# Loop chemistry at an acidic, loop-rich surface: a nanobody case study

The target was a Toprim domain-containing protein from Aneurinibacillus; the sequence shown may be one domain of it.

Target sequence: MIVNKVIIVEGKTDKKRLEKIIAEPVEIICTHGTLSSKKLEDIYHQAGDADIYIFVDEDSSGRKLRSQLRNEFPNAYHLYTRRSYTEIARTPYEYLAKILWDAHIEINKTVIL

Starting nanobody, the first template, numbered sequentially along the chain: QVQLQESGGGLVQAGGSLRLSCAASGRTSYIRGMGWFRQAPGKEREFVATITWSRGTIYYTDSVKGRFTISRDNAKNTVYLQMNSLKPDDTAVYYCAAQPYGPRRVTDPNYFNYWGQGTQVTVSS

A model of the two together, with the target as the first chain:
Amino acid sequence: MIVNKVIIVEGKTDKKRLEKIIAEPVEIICTHGTLSSKKLEDIYHQAGDADIYIFVDEDSSGRKLRSQLRNEFPNAYHLYTRRSYTEIARTPYEYLAKILWDAHIEINKTVIL
Amino acid sequence: QVQLQESGGGLVQAGGSLRLSCAASGRTSYIRGMGWFRQAPGKEREFVATITWSRGTIYYTDSVKGRFTISRDNAKNTVYLQMNSLKPDDTAVYYCAAQPYGPRRVTDPNYFNYWGQGTQVTVSS
Repeated sequence: MIVNKVIIVEGKTDKKRLEKIIAEPVEIICTHGTLSSKKLEDIYHQAGDADIYIFVDEDSSGRKLRSQLRNEFPNAYHLYTRRSYTEIARTPYEYLAKILWDAHIEINKTVIL
Repeated sequence: QVQLQESGGGLVQAGGSLRLSCAASGRTSYIRGMGWFRQAPGKEREFVATITWSRGTIYYTDSVKGRFTISRDNAKNTVYLQMNSLKPDDTAVYYCAAQPYGPRRVTDPNYFNYWGQGTQVTVSS
């Protein structure tokens, strides 16, 4: 399947939560913390011609990772959860859906009330 | 971290042809797309032709369709612009540009982060 959108997240929990909401083909890639040169090359190959979205947590480690990803993917879209939620894992599905919808990513409306 | 070197510009009579080349060096694994923009005196830089690196999708501005052909050699990290049936309105500085990974905005110069020095193309009437 050819995908036109890639979302980079920190971990599998983040990926699973977003997968329940998204209603179009999107590749979700987990960094699992830190970016090695090999991980970056893997992301380049997986992304191909797709648009890149960076969606990481709003804690100190997430902000550091976002800064590294911004340096590597200067044209990427950046998605943010609210600082009060801090983590994607703690963000209500309704709010995650709004973030994705505002970024023009199709959502499964049956997940939100 | 990506350097671009253009070549092939010059003076040519209307109806003539030129072939531009742009070689990329440095951290070329960051390149998602490459292409050509041009700027005539007193005008904004405009999209001419681009090609994506993974699928090889090609885009042209309307005024050059059928006359210009973009191609690439991924082994050499080089793109070419074959310009045929040149018109005085094609007179401009032609810039090679490269797009890193990110949003697919292949006609927007603001989404190209690496630029060559430009090569002058002058088409006499």

Structures and outcomes alike were computed, not measured: each verdict on binding rests on how favorably a structure prediction model judged the interface.

## CDR1 and CDR3 around Tyr44 and Asn75

Trial 1 was S29R, in CDR1 of the binder. Predicted binding was weaker, so the template stayed as it was. Ser29 had made only slight contact with the target's Tyr44. The model could not place Arg29 reliably, so its contacts cannot be compared with those of serine. Arginine is much larger than serine and carries a charge, and it may simply have fitted poorly at this spot.

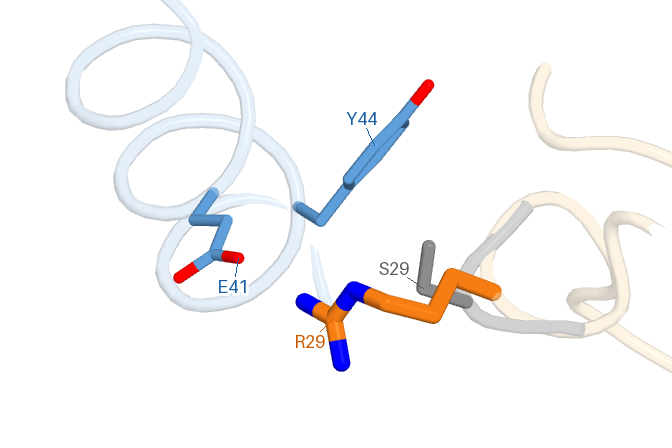
S29R in CDR1, with the old side chain in gray, the new one in orange and the target's Glu41 and Tyr44 in blue. Here and below, any dashes link polar atoms that lie close in one sampled model; some don't hold up in repeat predictions, and the text doesn't count them.

Trial 2 was P103S, in CDR3. Predicted binding became much stronger, and the mutation was carried into the template. Pro103 had rested against the target's Asn75 and Tyr77. Ser103 kept the contact with Asn75 and added a hydrogen bond to it, while the contact with Tyr77 was no longer seen. Proline's side chain cannot hydrogen-bond and serine's can, which probably suited the polar Asn75. Other binder residues shifted too: Arg104 gained hydrogen bonds to the backbone of Asn75 and Ala76, while Tyr101 lost its contacts with Ala47 and Ile52. The gain may therefore not belong to Ser103's own contacts alone.

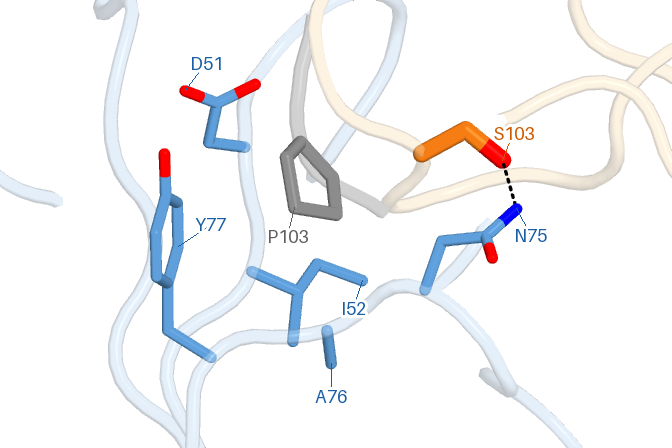
P103S in CDR3, with the target's Asp51, Ile52, Asn75, Ala76 and Tyr77.

Trial 3 was Y30R, in CDR1. With this mutation predicted binding was stronger, and Arg30 joined the template. The listed contacts hardly changed: tyrosine and arginine alike lay against the target's Tyr44 and Glu72, and the side chain of each hydrogen-bonded to the backbone of Asn71 and Glu72. What differed was charge. A positive side chain beside the negative Glu72 is a likely source of the improvement, although no direct salt bridge between the two was modelled here.

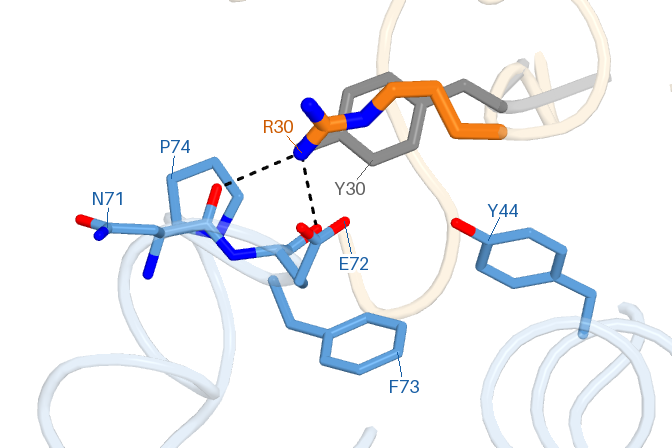
Y30R in CDR1, with the target's Tyr44, Asn71, Glu72, Phe73 and Pro74.

Trial 4 was Y101V, in CDR3. Predicted binding was about the same, and the template kept its tyrosine. Tyr101 had packed against the target's Tyr44, Gly48 and Phe73; the smaller Val101 reached only Tyr44. Elsewhere the changes ran both ways. The binder's Arg27 lost its contacts with Tyr44 and Glu72, while Arg32 gained a salt bridge with Asp51 and Arg104 regained a hydrogen bond to the backbone of Ala76. These gains may have offset the lost packing.

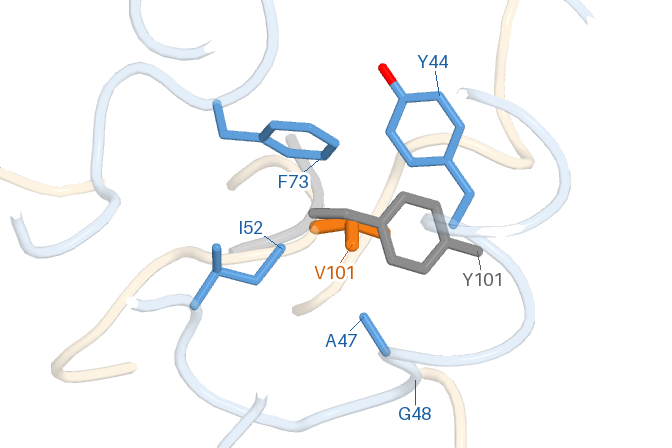
Y101V in CDR3, with the target's Tyr44, Ala47, Gly48, Ile52 and Phe73.

Trial 5 was I31L, in CDR1. The result was weaker predicted binding, and the mutation was dropped. Neither isoleucine nor leucine at position 31 made a steady contact with the target, so any effect had to be indirect. Around it, Arg27 lost its salt bridge with the target's Glu72 and Arg30 lost a hydrogen bond to the backbone of Asn71, while Arg32 gained a salt bridge with Asp51. Such a mixed picture does not explain the result.

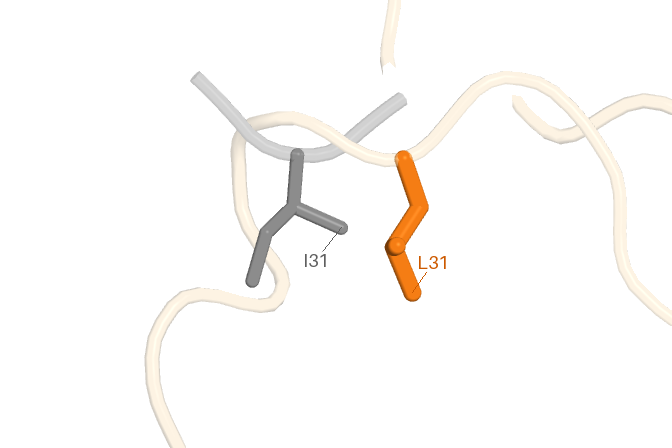
I31L in CDR1, where no target residue is close enough to be drawn.

Trial 6 was Y111L, in CDR3. Predicted binding did not change noticeably, and the template was kept. Both residues packed against the target's Asn75, and both hydrogen-bonded to it through their own backbone. Because that bond does not depend on the side chain, swapping an aromatic ring for a smaller nonpolar group may have mattered little. Ser103 did lose its contacts with Asn75 in this model, but Arg104 gained a hydrogen bond to Asn4.

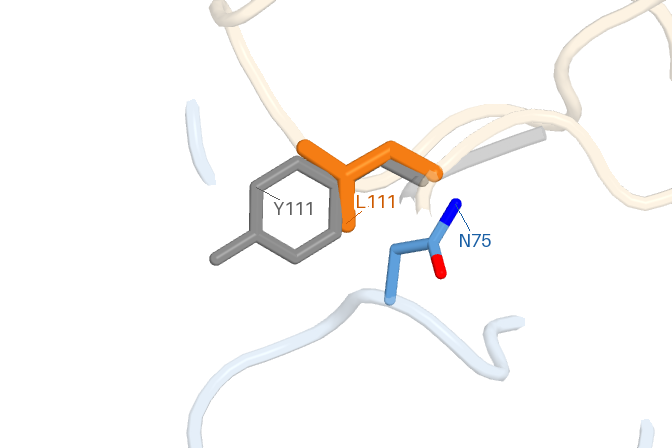
Y111L in CDR3, with the target's Asn75.

## CDR2 beside Gly48 and Asp49

Trial 7 was S54K, in CDR2. Predicted binding was weaker, and serine stayed in the template. Ser54 had packed against the target's Gly48. Lys54 did the same and seemed to add more: its side chain hydrogen-bonded to the backbone of His45, and its own backbone to Asp49. The only listed loss was a hydrogen bond between the binder's Arg27 and Tyr44. On contacts alone the lysine looks at least as good, so they do not account for the outcome.

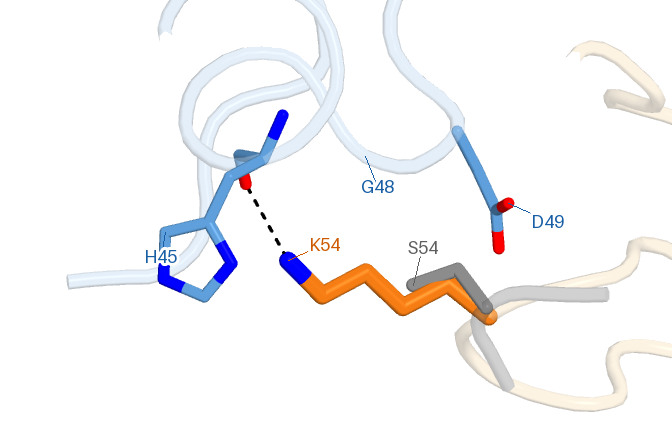
S54K in CDR2, with the target's His45, Gly48 and Asp49.

Trial 8 was R55S, next door in CDR2. Predicted binding was stronger, and Ser55 entered the template. Arg55 had been lying against the target's Asp49 without a salt bridge; Ser55 instead made a hydrogen bond to that aspartate. A small polar side chain may suit this spot better than a long charged one, even beside an acidic residue. The neighboring Ser54 also gained a hydrogen bond to Asp49, and the backbones of the binder's Gly102 and the target's Ile52 became hydrogen-bonded. In exchange, Ser103 lost its contacts with Asn75.

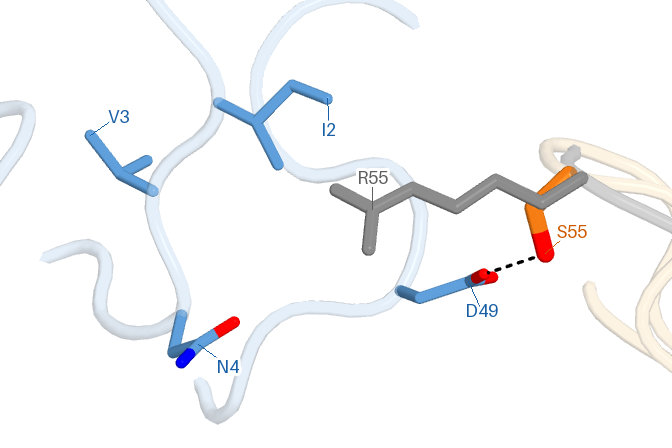
R55S in CDR2, with the target's Ile2, Val3, Asn4 and Asp49.

Trial 9 was S54F, again in CDR2. This time predicted binding was much weaker, and the template was unchanged. Ser54 had packed against the target's Gly48 and hydrogen-bonded to Asp49. Phe54 packed against both residues but made no hydrogen bond. Its nonpolar ring cannot answer the charge of Asp49, which probably contributed to the drop. In CDR1, Arg30 also gave up its hydrogen bonds to the backbone of Asn71 and Glu72, and took over from Arg27 the salt bridge with Glu72.

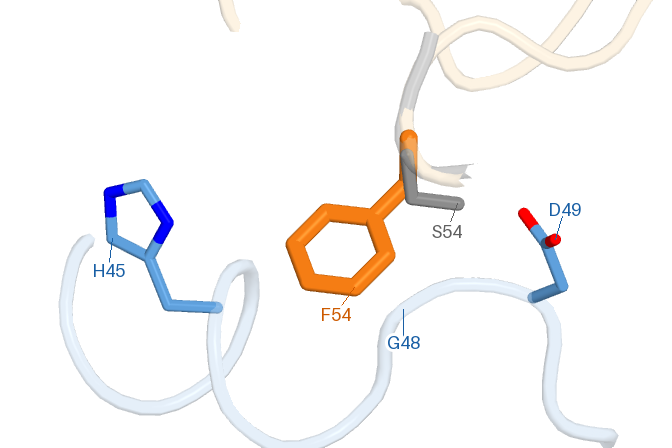
S54F in CDR2, with the target's His45, Gly48 and Asp49.

## CDR1 near Glu72, and CDR3 from Asn4 to Asn75

Trial 10 was R30P, in CDR1. Predicted binding was much weaker, and Arg30 was retained. The arginine had packed against the target's Tyr44 and Glu72 and hydrogen-bonded to the backbone of Asn71 and Glu72. Pro30 kept only the contact with Tyr44, and the salt bridge between Arg27 and Glu72 vanished as well. Proline's side chain has no charge and cannot hydrogen-bond, a plausible reason for the loss beside an acidic residue.

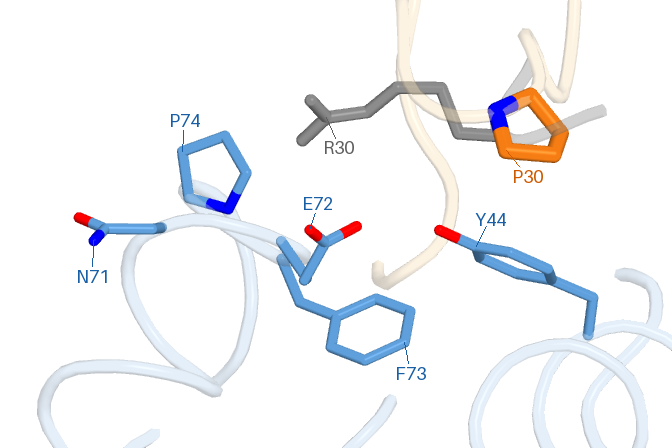
R30P in CDR1, with the target's Tyr44, Asn71, Glu72, Phe73 and Pro74.

Trial 11 was Y101V, the CDR3 mutation of trial 4, now tested in a template that carried Ser55. Here predicted binding was much weaker, and Tyr101 stayed. As before, valine kept the contact with the target's Tyr44 and lost those with Gly48 and Phe73. Arg30 also lost its hydrogen bonds to the backbone of Asn71 and Glu72, despite some new bonds to Asp49 from CDR2. Valine's smaller side chain likely leaves part of the surface uncovered, but how much that costs evidently depends on the rest of the binder.

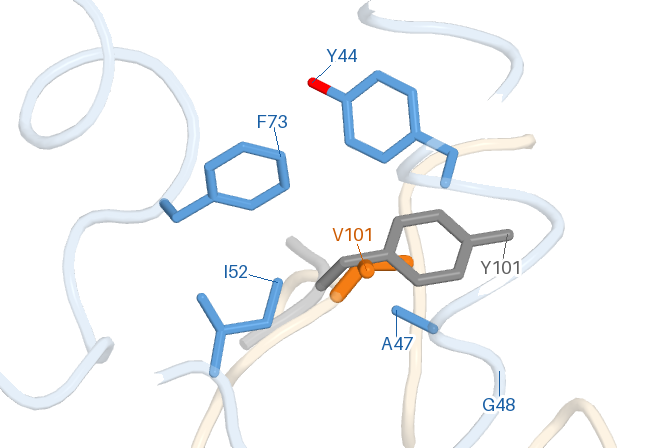
Y101V in CDR3, tested with Ser55 present, with the target's Tyr44, Ala47, Gly48, Ile52 and Phe73.

Trial 12 was Q99L, at the start of CDR3. Predicted binding was weaker, and the glutamine was kept. Neither side chain touched the target steadily. Nearby, the binder's Arg32 lost a hydrogen bond to the backbone of Asp49, and Thr52 lost its packing there; Arg30 gained a salt bridge with Glu72. The effect appears indirect, and its cause remains unclear.

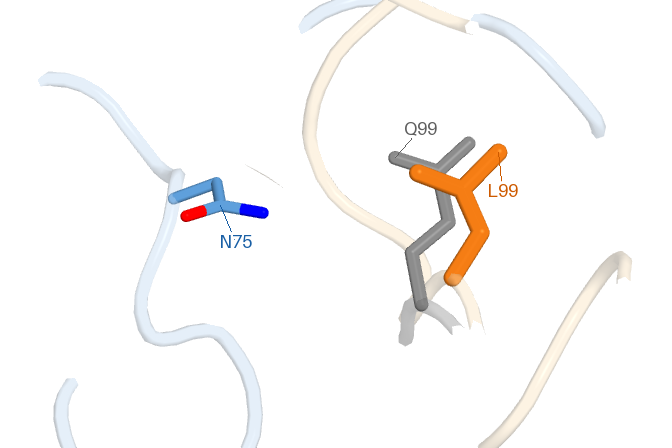
Q99L in CDR3, with the target's Asn75.

Trial 13 was Y101N, in CDR3. Predicted binding was much weaker, and the template held. Tyr101 had covered the target's Tyr44, Gly48 and Phe73, whereas Asn101 could not be placed with confidence. Asparagine is smaller, polar and not aromatic, so it probably could not replace the packing of the tyrosine ring.

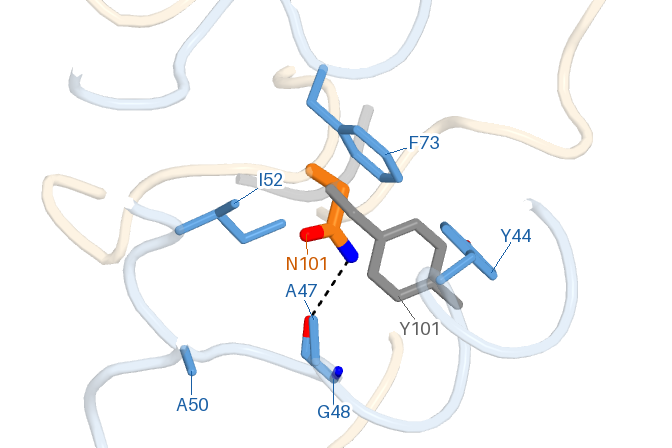
Y101N in CDR3, with the target's Tyr44, Ala47, Gly48, Ala50, Ile52 and Phe73.

Trial 14 was R104Y, in CDR3. It too gave much weaker predicted binding and was not carried forward. The side chain of Arg104 had hydrogen-bonded to the target's Asn4 and packed against Asn4, Ala50 and Asp51. Tyr104 kept only the hydrogen bond from its own backbone to Asp51. Losing a positive charge close to the negative Asp51 was probably part of the cost.

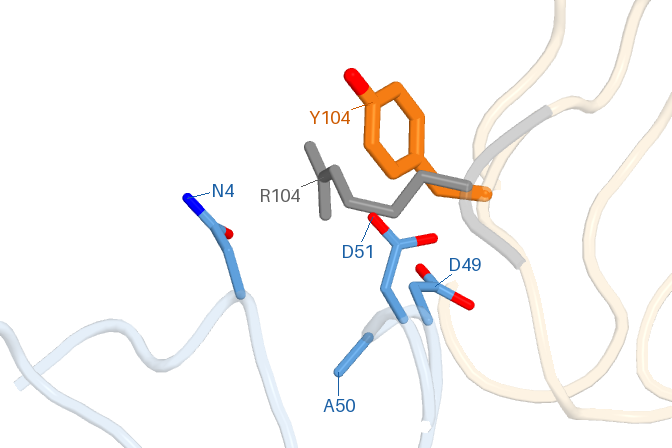
R104Y in CDR3, with the target's Asn4, Asp49, Ala50 and Asp51.

Trial 15 was Y111H, in CDR3. Predicted binding was about the same, so tyrosine remained. His111 repeated both contacts of Tyr111 with the target's Asn75: the packing and the hydrogen bond from the binder's backbone. As with leucine in trial 6, keeping that backbone bond may be why the change of side chain had so little effect.

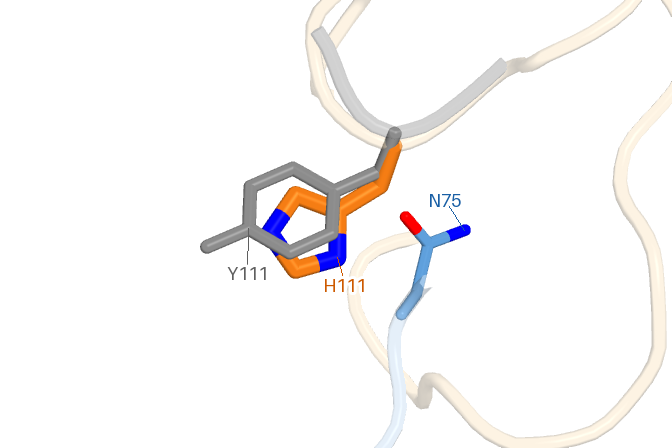
Y111H in CDR3, with the target's Asn75.

Trial 16 was R27L, in CDR1. Predicted binding was again level with the template, which was left alone. Arg27 had formed a salt bridge with the target's Glu72, and Leu27 made no steady contact. Arg30, however, formed a salt bridge with Glu72 in its place, though it lost its hydrogen bonds to the backbone of Asn71 and Glu72. One positive charge standing in for another may explain why so little changed.

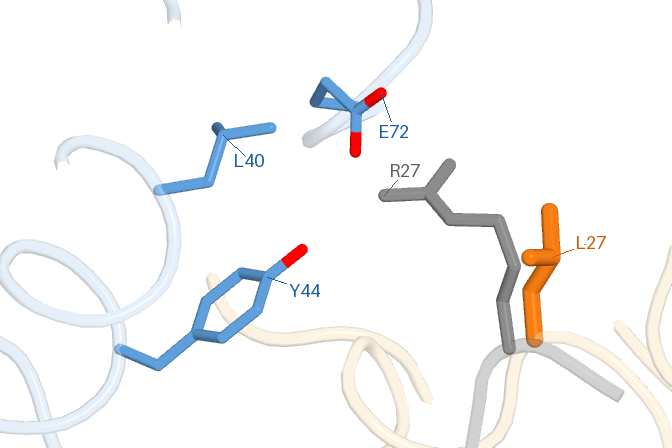
R27L in CDR1, with the target's Leu40, Tyr44 and Glu72.

## The complete interface

The best design carried P103S, Y30R and R55S, and its predicted binding was much stronger than that of the starting nanobody.

Final nanobody sequence: QVQLQESGGGLVQAGGSLRLSCAASGRTSRIRGMGWFRQAPGKEREFVATITWSSGTIYYTDSVKGRFTISRDNAKNTVYLQMNSLKPDDTAVYYCAAQPYGSRRVTDPNYFNYWGQGTQVTVSS

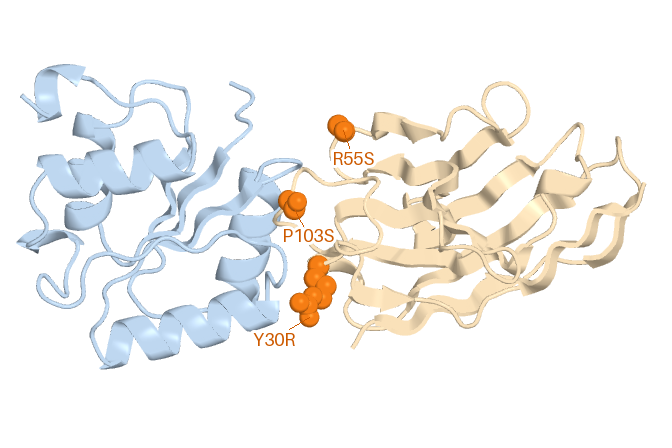
The whole final complex, with the target in pale blue, the binder in pale orange and the side chains that differ from the start as orange spheres.

## What this target wants from a binder

The predictions favor a binder that matches the target's acidic residues with well-placed polar or positive groups and covers the surface around Tyr44 with an aromatic ring.

In CDR1, position 30 favored arginine near Glu72, over both tyrosine and proline. Arg27 looked replaceable while Arg30 was present. Position 29 did not welcome arginine.

In CDR2, small polar side chains did best beside Asp49. Serine was preferred to arginine at position 55, and to lysine or phenylalanine at position 54, although the contacts did not explain the lysine result.

In CDR3, Tyr101 was the safest choice against Tyr44, Gly48 and Phe73: asparagine was much worse, and valine was tolerated in one template but not in another. Arg104 was strongly preferred to tyrosine near Asn4 and Asp51. Serine was preferred to proline at position 103, though its own contacts with Asn75 were absent from the final model. Position 111 accepted tyrosine, leucine or histidine, all of which kept the backbone hydrogen bond to Asn75.

The predictions also advise against treating residues without target contacts as free to change, since I31L and Q99L both weakened predicted binding.